# Design review: a minibinder for a bacterial AMP-binding enzyme domain

The target, from a bacterial protein containing an AMP-binding enzyme C-terminal domain: MYTGDIGVVDEDGFLSIVDRKKDVIITGGFNVYPKEVDEVLYEHPKILEACTIGVPDDYRGETVKAYVVLKPGETVTAEEVIAFCREKLSPYKVPRQVAFISEMPKSAVGKILRRELRDMEMKRKSNASQGAEKTAAAAN

The starting binder, a helical design of 73 residues: MNEEEFRNALAMIKRSNSQEFLADRYALVLLMLEDVRRRRAKASGKARRAASQETRNTLTLKRATMQRYRELQ

In silico complex, binder last:
């Protein structure tokens, strides 16, 4: 039982907020559930692990970003991953960004830590703003 | 796209001041329209009625997006 920011201070409201925060990306007014996107990504023959998160976006609130670990020796472009998702997901659920990483951040019990991916993304966005760096979005 | 998503998306379109966002949204809505029409064609009963309503809502987003885009010209 958490005693900090997700305790039982307001059970209905607090639990609802925590559940929505962990389970849904809201992009341009649409609800996108990371688990649904991840399940599709795991169907790709070259993908070993995948974890989808929402990252900040100036116009949409958030946009959908997939972090992908490829199977050893495999190569695939972000565009190919996006096209694969397009065949299997409604258009607004398709990741607009794909990042390839060598390993997922995991807990001691092997659970992928979405919070760490989000923290890495927030630090990257902050540094890019200071340097006026443009982050390329995956093309459709 | 459920009814809540439709209302939120429509509101975002109507209040947007970005032609770049609206052009992107128009392209997305065209893809959504093709997708829902495909699903409607394969559906029957309740699923077909739901897809028909979604088609009407998607057409509303299409019209609203183009209207807002033109207002900003």

## The site

The binder's first two helices lay across three neighbouring parts of the target. Target Phe30, Pro91 and Tyr92 formed a largely hydrophobic patch, met by binder Met1, Glu5, Ala9, Leu28, Leu31, Met32 and Asp35. Just before target Phe30, a loop presented Gly28 and Gly29 to binder Asn8, Met12 and Arg25. On the remaining side, target Tyr59, Arg60 and Arg96 faced binder Ser18, Phe21 and Asp24.

All structures and changes in binding described here were computed, and none was measured. Every swap was in the binder, and each variant was built on and compared with the current lead, initially the starting design.

## The edges of target Phe30 and Pro91

The Ala9→Glu/Leu31→Ile variant was predicted to reduce binding sharply. In the lead, Ala9 on the first helix rested against target Phe30, and Leu31 on the second touched target Pro91. The variant could not be placed reliably on the target. A charged side chain may have been unwelcome beside the aromatic ring, and β-branched isoleucine suits helices less well than leucine, but the two effects could not be separated.

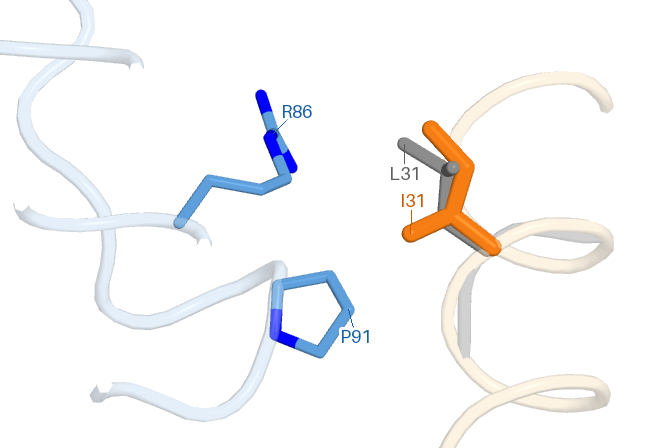
Leu31→Ile near target Arg86 and Pro91, laid onto the lead's pose, with the old side chain gray, the new one orange and target residues blue. The close-ups each come from a single predicted structure, whose polar contacts are dashed; the discussion ignores those that don't recur across predictions.

With Met1→Asp/Leu31→Val, predicted binding suffered badly. Met1, at the binder's N-terminus, had lain against target Phe30 and made a backbone hydrogen bond to target Tyr92. No dependable bound structure emerged. Aspartate traded a flexible, nonpolar side chain for a short, charged one, while valine shortened the reach toward target Pro91. Either could have contributed.

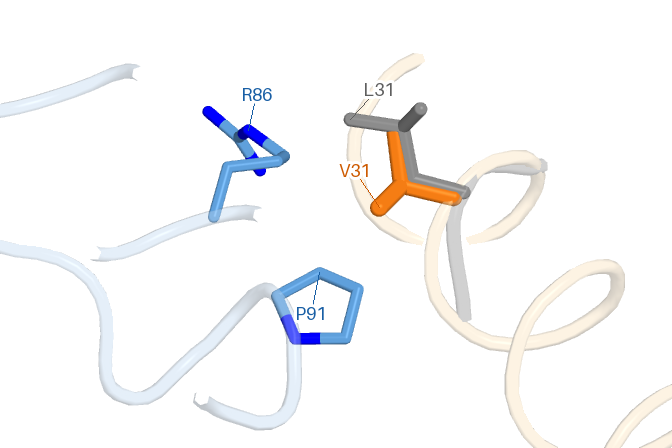
Leu31→Val near target Arg86 and Pro91, laid onto the lead's pose.

## The Tyr59 and Arg60 side, and the strand at Phe30

Asp24→Glu compared far worse with the current lead in predicted binding. Asp24, on the second helix, formed salt bridges with target Arg60 and Arg96, and glutamate formed both as well. The contacts therefore did not explain the loss, although the extra methylene may have made the same pairing harder to hold.

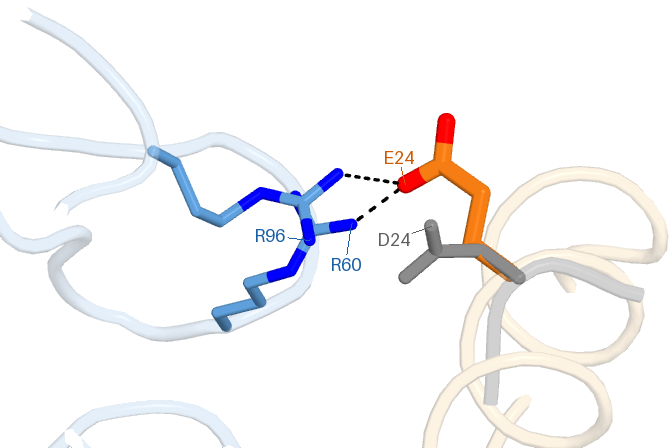
Asp24→Glu with target Arg60 and Arg96.

Bearing Ala9→Ile, the binder was expected to hold the target much less strongly. Alanine's methyl group had touched target Phe30, whereas isoleucine left the binding mode uncertain. This swap came alone and added no charge, which suggested that position 9 had little room for bulk, even hydrophobic bulk.

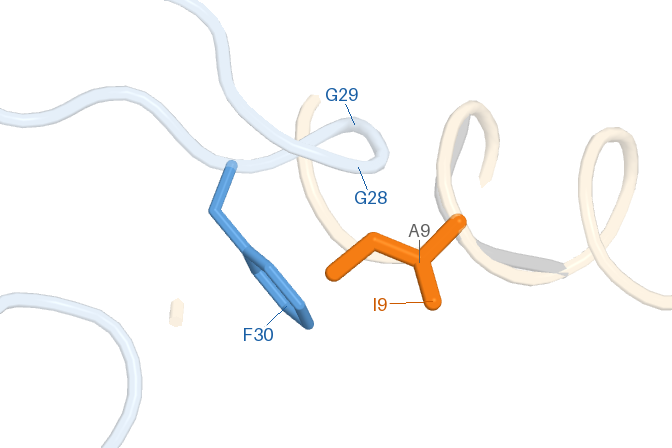
Ala9→Ile beside target Gly28, Gly29 and Phe30, laid onto the lead's pose.

What Ser18→Asp did to modelled binding was weaken it greatly. Ser18 sat in the loop between the first two helices, against target Tyr59. No reliable placement was found with aspartate, which may have fitted poorly against the ring or disturbed the loop's shape.

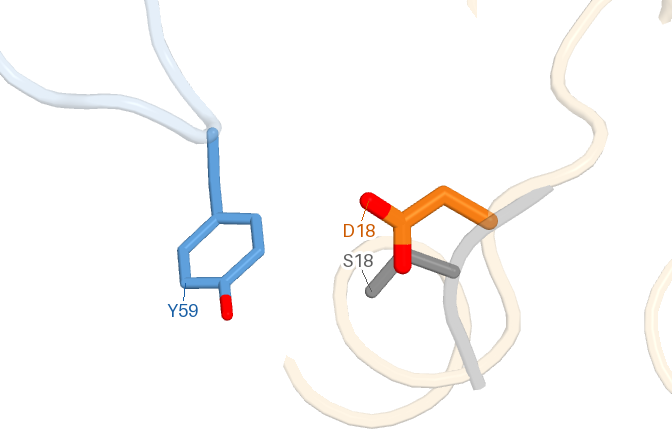
Ser18→Asp beside target Tyr59.

For Phe21→Trp, predicted binding fell steeply. Phe21, early in the second helix, lay against target Tyr59 and Arg60, where a flat ring could meet both an aromatic and a guanidinium group. Tryptophan kept that chemistry yet gave no convincing complex, so its larger ring system was probably a poor fit for the space.

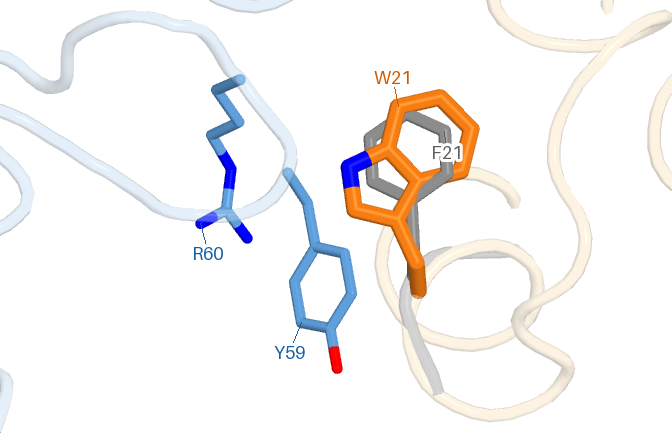
Phe21→Trp beside target Tyr59 and Arg60, laid onto the lead's pose.

Set against the current lead, Glu5→Leu/Leu31→Gly came out far worse in the prediction. Glu5, on the first helix, had touched target Phe30 and Asn31 and hydrogen-bonded to the Asn31 backbone. The variant's position on the target was unresolved. Leucine's side chain could not make that bond, and glycine both removed the side chain facing target Pro91 and risked loosening the second helix. Neither swap could be blamed individually.

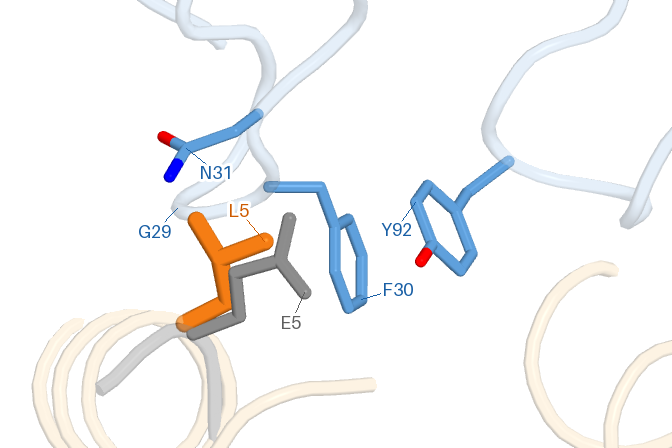
Glu5→Leu near target Gly29, Phe30, Asn31 and Tyr92, laid onto the lead's pose.

Carrying Ser18→Tyr, the binder was predicted to bind much more weakly. Serine's contact with target Tyr59 gave way to a model too uncertain to show any stacking between the two rings. Since both an acid and an aromatic had fared badly, this loop position seemed to prefer something small and neutral. The starting design remained the lead.

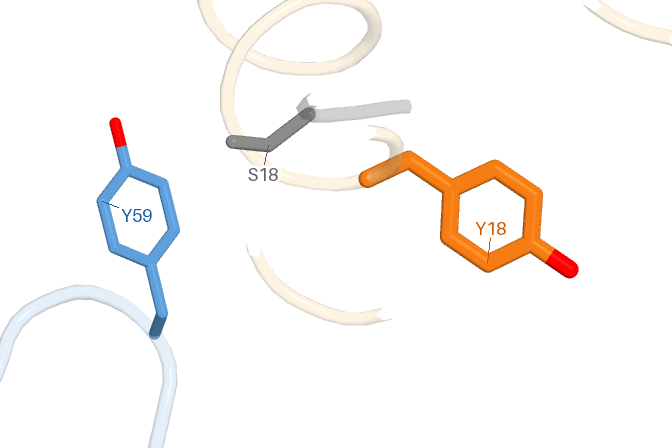
Ser18→Tyr beside target Tyr59, laid onto the lead's pose.

## The glycine loop

The Arg25→Phe/Lys46→Arg variant improved predicted binding and became the current lead. Arg25, on the second helix, had touched target Gly28 and hydrogen-bonded to its backbone. Phenylalanine gave up those contacts and settled against target Phe30, while binder Met12 lost its contact with target Arg60. Position 46, on the third helix, made no lasting contact as either lysine or arginine. The new aromatic pairing was thus the likelier source of the gain, though neither swap was tried alone.

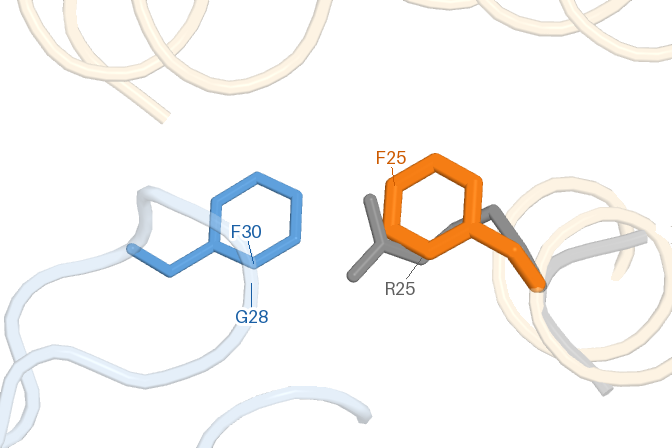
Arg25→Phe with target Gly28 and Phe30.

With Ala9→Ser, computed binding rose again, and this swap was also carried forward. Serine kept alanine's contact with target Phe30 and added a hydrogen bond to the backbone of target Gly28. It was apparently small enough for a space that had not suited isoleucine, and its hydroxyl engaged the residue that Arg25 had once bonded to.

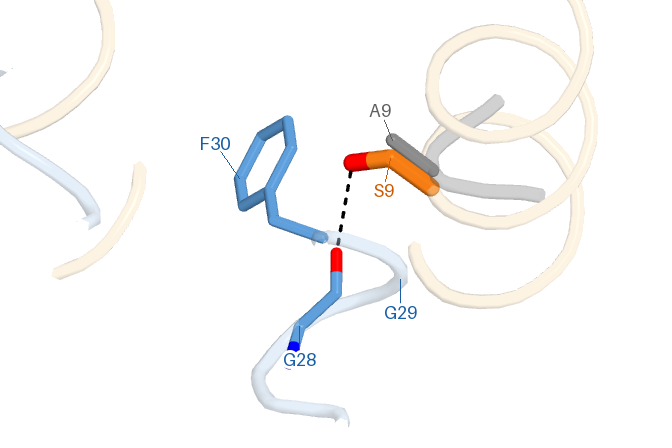
Ala9→Ser with target Gly28, Gly29 and Phe30.

## The arginine pair and the Pro91 rim

Relative to the current lead, Asp24→Gln was plainly worse in predicted binding. The salt bridges to target Arg60 and Arg96 were replaced by a hydrogen bond to Arg60 alone. Lost charge was a plausible cause, but glutamate had kept the charge and fared badly on the earlier lead. Aspartate's short reach therefore probably mattered too.

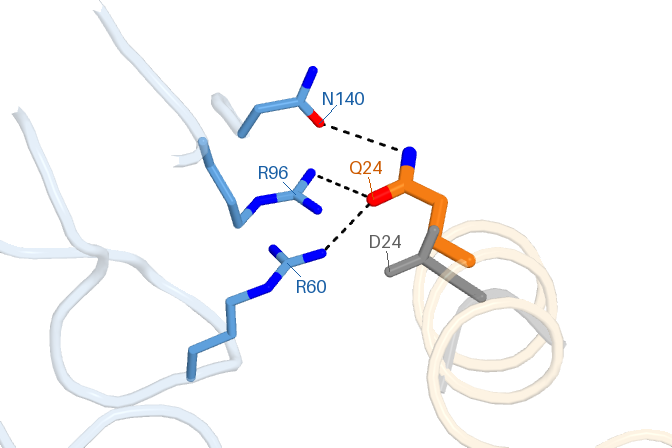
Asp24→Gln with target Arg60, Arg96 and Asn140.

Bearing Leu31→Ala/Asp35→Asn, the binder was expected to bind about as strongly as before, and the lead was kept. Both positions, a turn apart on the second helix, still touched target Pro91. Unless the swaps offset each other, neither leucine's bulk nor aspartate's charge was essential. The earlier losses involving position 31 may therefore have come from the accompanying swaps, or from isoleucine, valine and glycine suiting a helix less well than alanine.

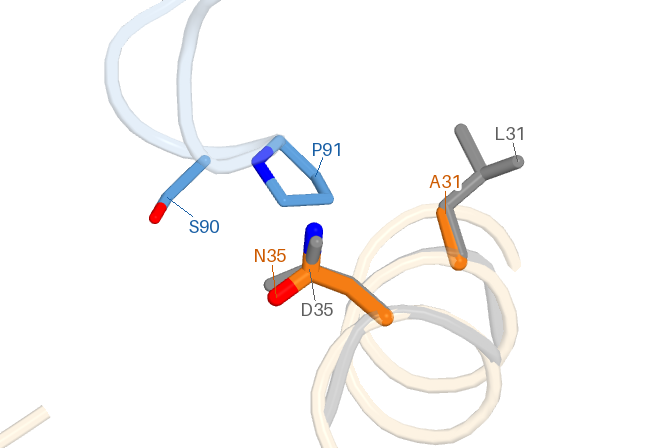
Leu31→Ala/Asp35→Asn with target Ser90 and Pro91.

## The Phe30, Pro91 and Tyr92 patch

The predicted effect of Glu4→Asp/Met32→Tyr was a large drop in binding. Glu4, on the first helix, had no persistent target contact, whereas Met32 on the second touched target Phe30, Pro91 and Tyr92 together. The variant gave no trustworthy complex. A rigid ring in place of adaptable methionine was the more obvious suspect, although aspartate could also have weakened the first helix.

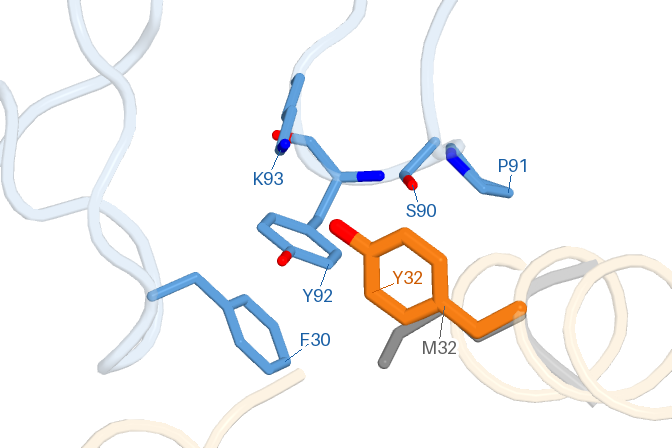
Met32→Tyr near target Phe30, Ser90, Pro91, Tyr92 and Lys93, laid onto the lead's pose.

With Leu61→Phe, modelled binding suffered heavily. In the current lead, Leu61 reached target Phe30 from the third helix. Phenylalanine kept that contact, but binder Asn8 lost target Gly29 and binder Ser9 lost target Phe30. The larger ring may have crowded the patch and displaced the first helix.

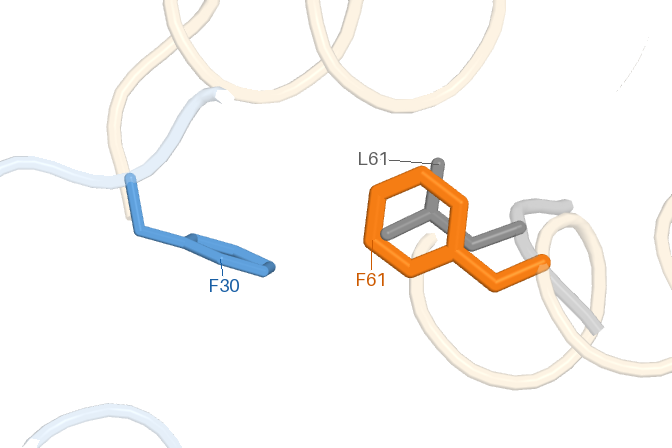
Leu61→Phe beside target Phe30.

Leu28→Ala was predicted to be far worse than the current lead. Leu28, on the second helix, had covered target Pro91 and Tyr92, and without it the binder found no well-defined position. Alanine is comfortable in helices, so the likely cause was the loss of hydrophobic surface in the middle of the interface.

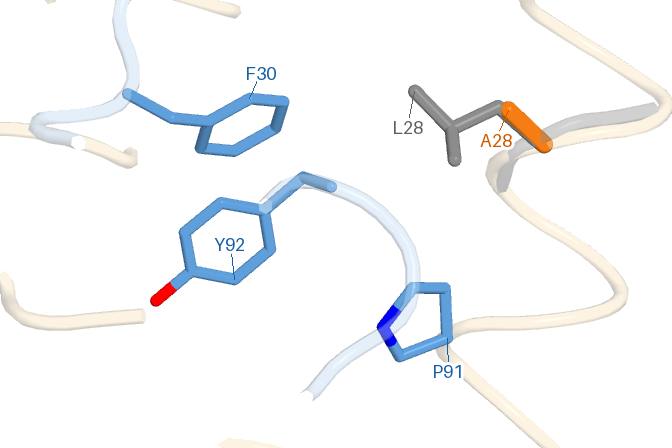
Leu28→Ala near target Phe30, Pro91 and Tyr92, laid onto the lead's pose.

With Glu5→Val/Met32→Leu in place, the binder was expected to bind far less strongly. No reliable arrangement of the two proteins emerged. Valine's side chain could not replace Glu5's hydrogen bond to the backbone of target Asn31, and branched leucine may not have followed methionine's path among target Phe30, Pro91 and Tyr92. Their separate contributions remained unknown.

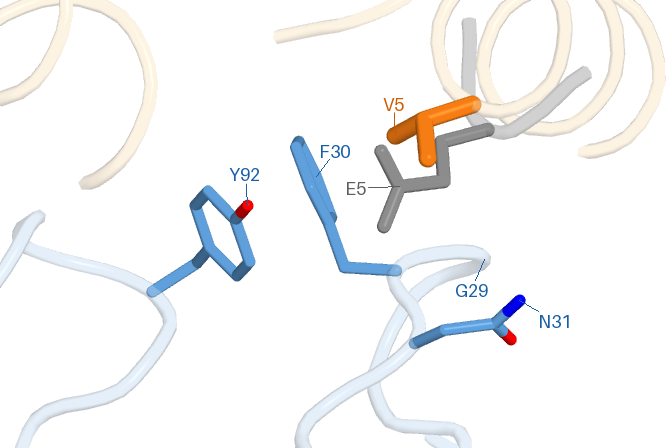
Glu5→Val near target Gly29, Phe30, Asn31 and Tyr92.

The Glu5→Asp variant markedly reduced predicted binding. Aspartate still touched target Phe30, kept the hydrogen bond to the backbone of target Asn31 and added another to that residue. However, it no longer packed against Asn31, and binder Ser9 lost target Phe30. The shorter side chain may have made its bonds only by pulling the first helix out of position.

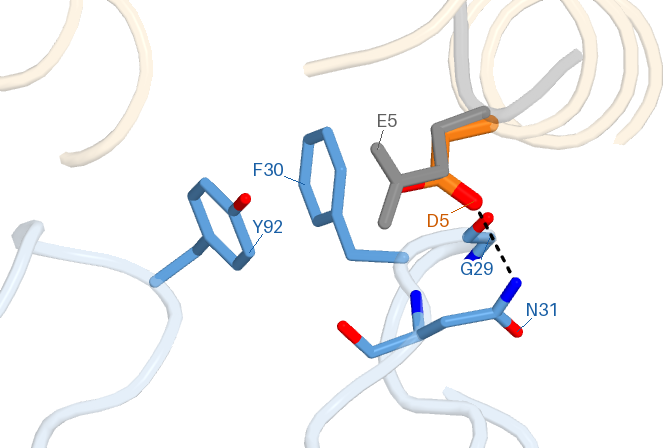
Glu5→Asp with target Gly29, Phe30, Asn31 and Tyr92.

With Met1→Phe, predicted binding improved, and the variant became the current lead. In the preceding lead, Met1 had touched only target Phe30, whereas phenylalanine lay against both Phe30 and Tyr92. The chain's free end probably had room for a ring that could cover more of the aromatic patch.

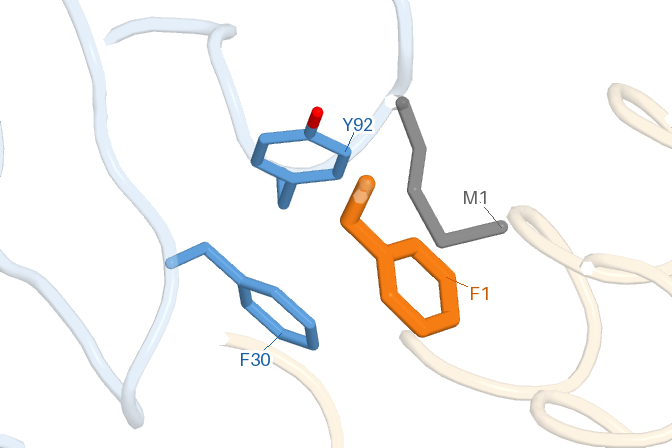
Met1→Phe with target Phe30 and Tyr92.

## What the target wants

The best design overall carried Met1→Phe/Ala9→Ser/Arg25→Phe/Lys46→Arg. It was predicted to bind far better than the starting design, through a confidently modelled interface.

Its sequence: FNEEEFRNSLAMIKRSNSQEFLADFYALVLLMLEDVRRRRAKASGRARRAASQETRNTLTLKRATMQRYRELQ

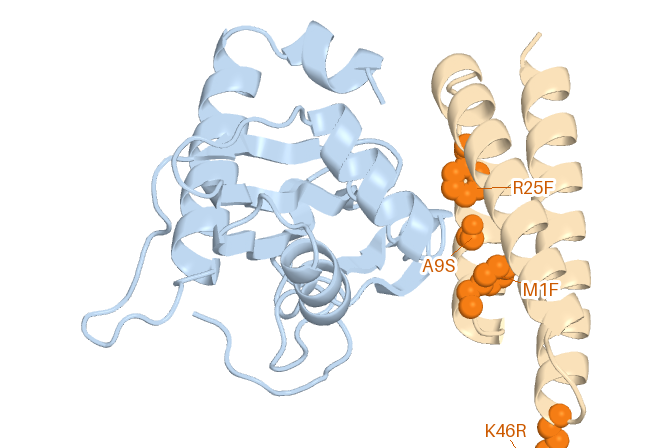
The whole final complex, with the target pale blue, the binder pale orange and side chains that differ from the start shown as orange spheres.

The predictions favored close, largely hydrophobic cover of target Phe30, Pro91 and Tyr92. Binder Phe1 and Phe25 supplied aromatic rings, Leu28 supplied bulk, and Leu61 fitted better than a ring did. Met32 touched all three target residues and looked worth keeping. The evidence for Phe25 and Met32 came only from paired swaps.

Around that patch, the predictions favored polar side chains of particular lengths: Ser9 for the backbone of target Gly28, Glu5 for the backbone of target Asn31, and Asp24 for target Arg60 and Arg96. Beside target Tyr59, they preferred a small, neutral residue at binder position 18 and phenylalanine at 21. Positions 31 and 35 looked more forgiving, accepting alanine and asparagine together, although Asp35 also hydrogen-bonded to target Ser90 in the final model.

The changes to avoid, by these predictions, were extra bulk at binder positions 9, 18, 21 and 61, trimming Leu28, removing the charge at 24, and exchanging aspartate and glutamate at 5 or 24.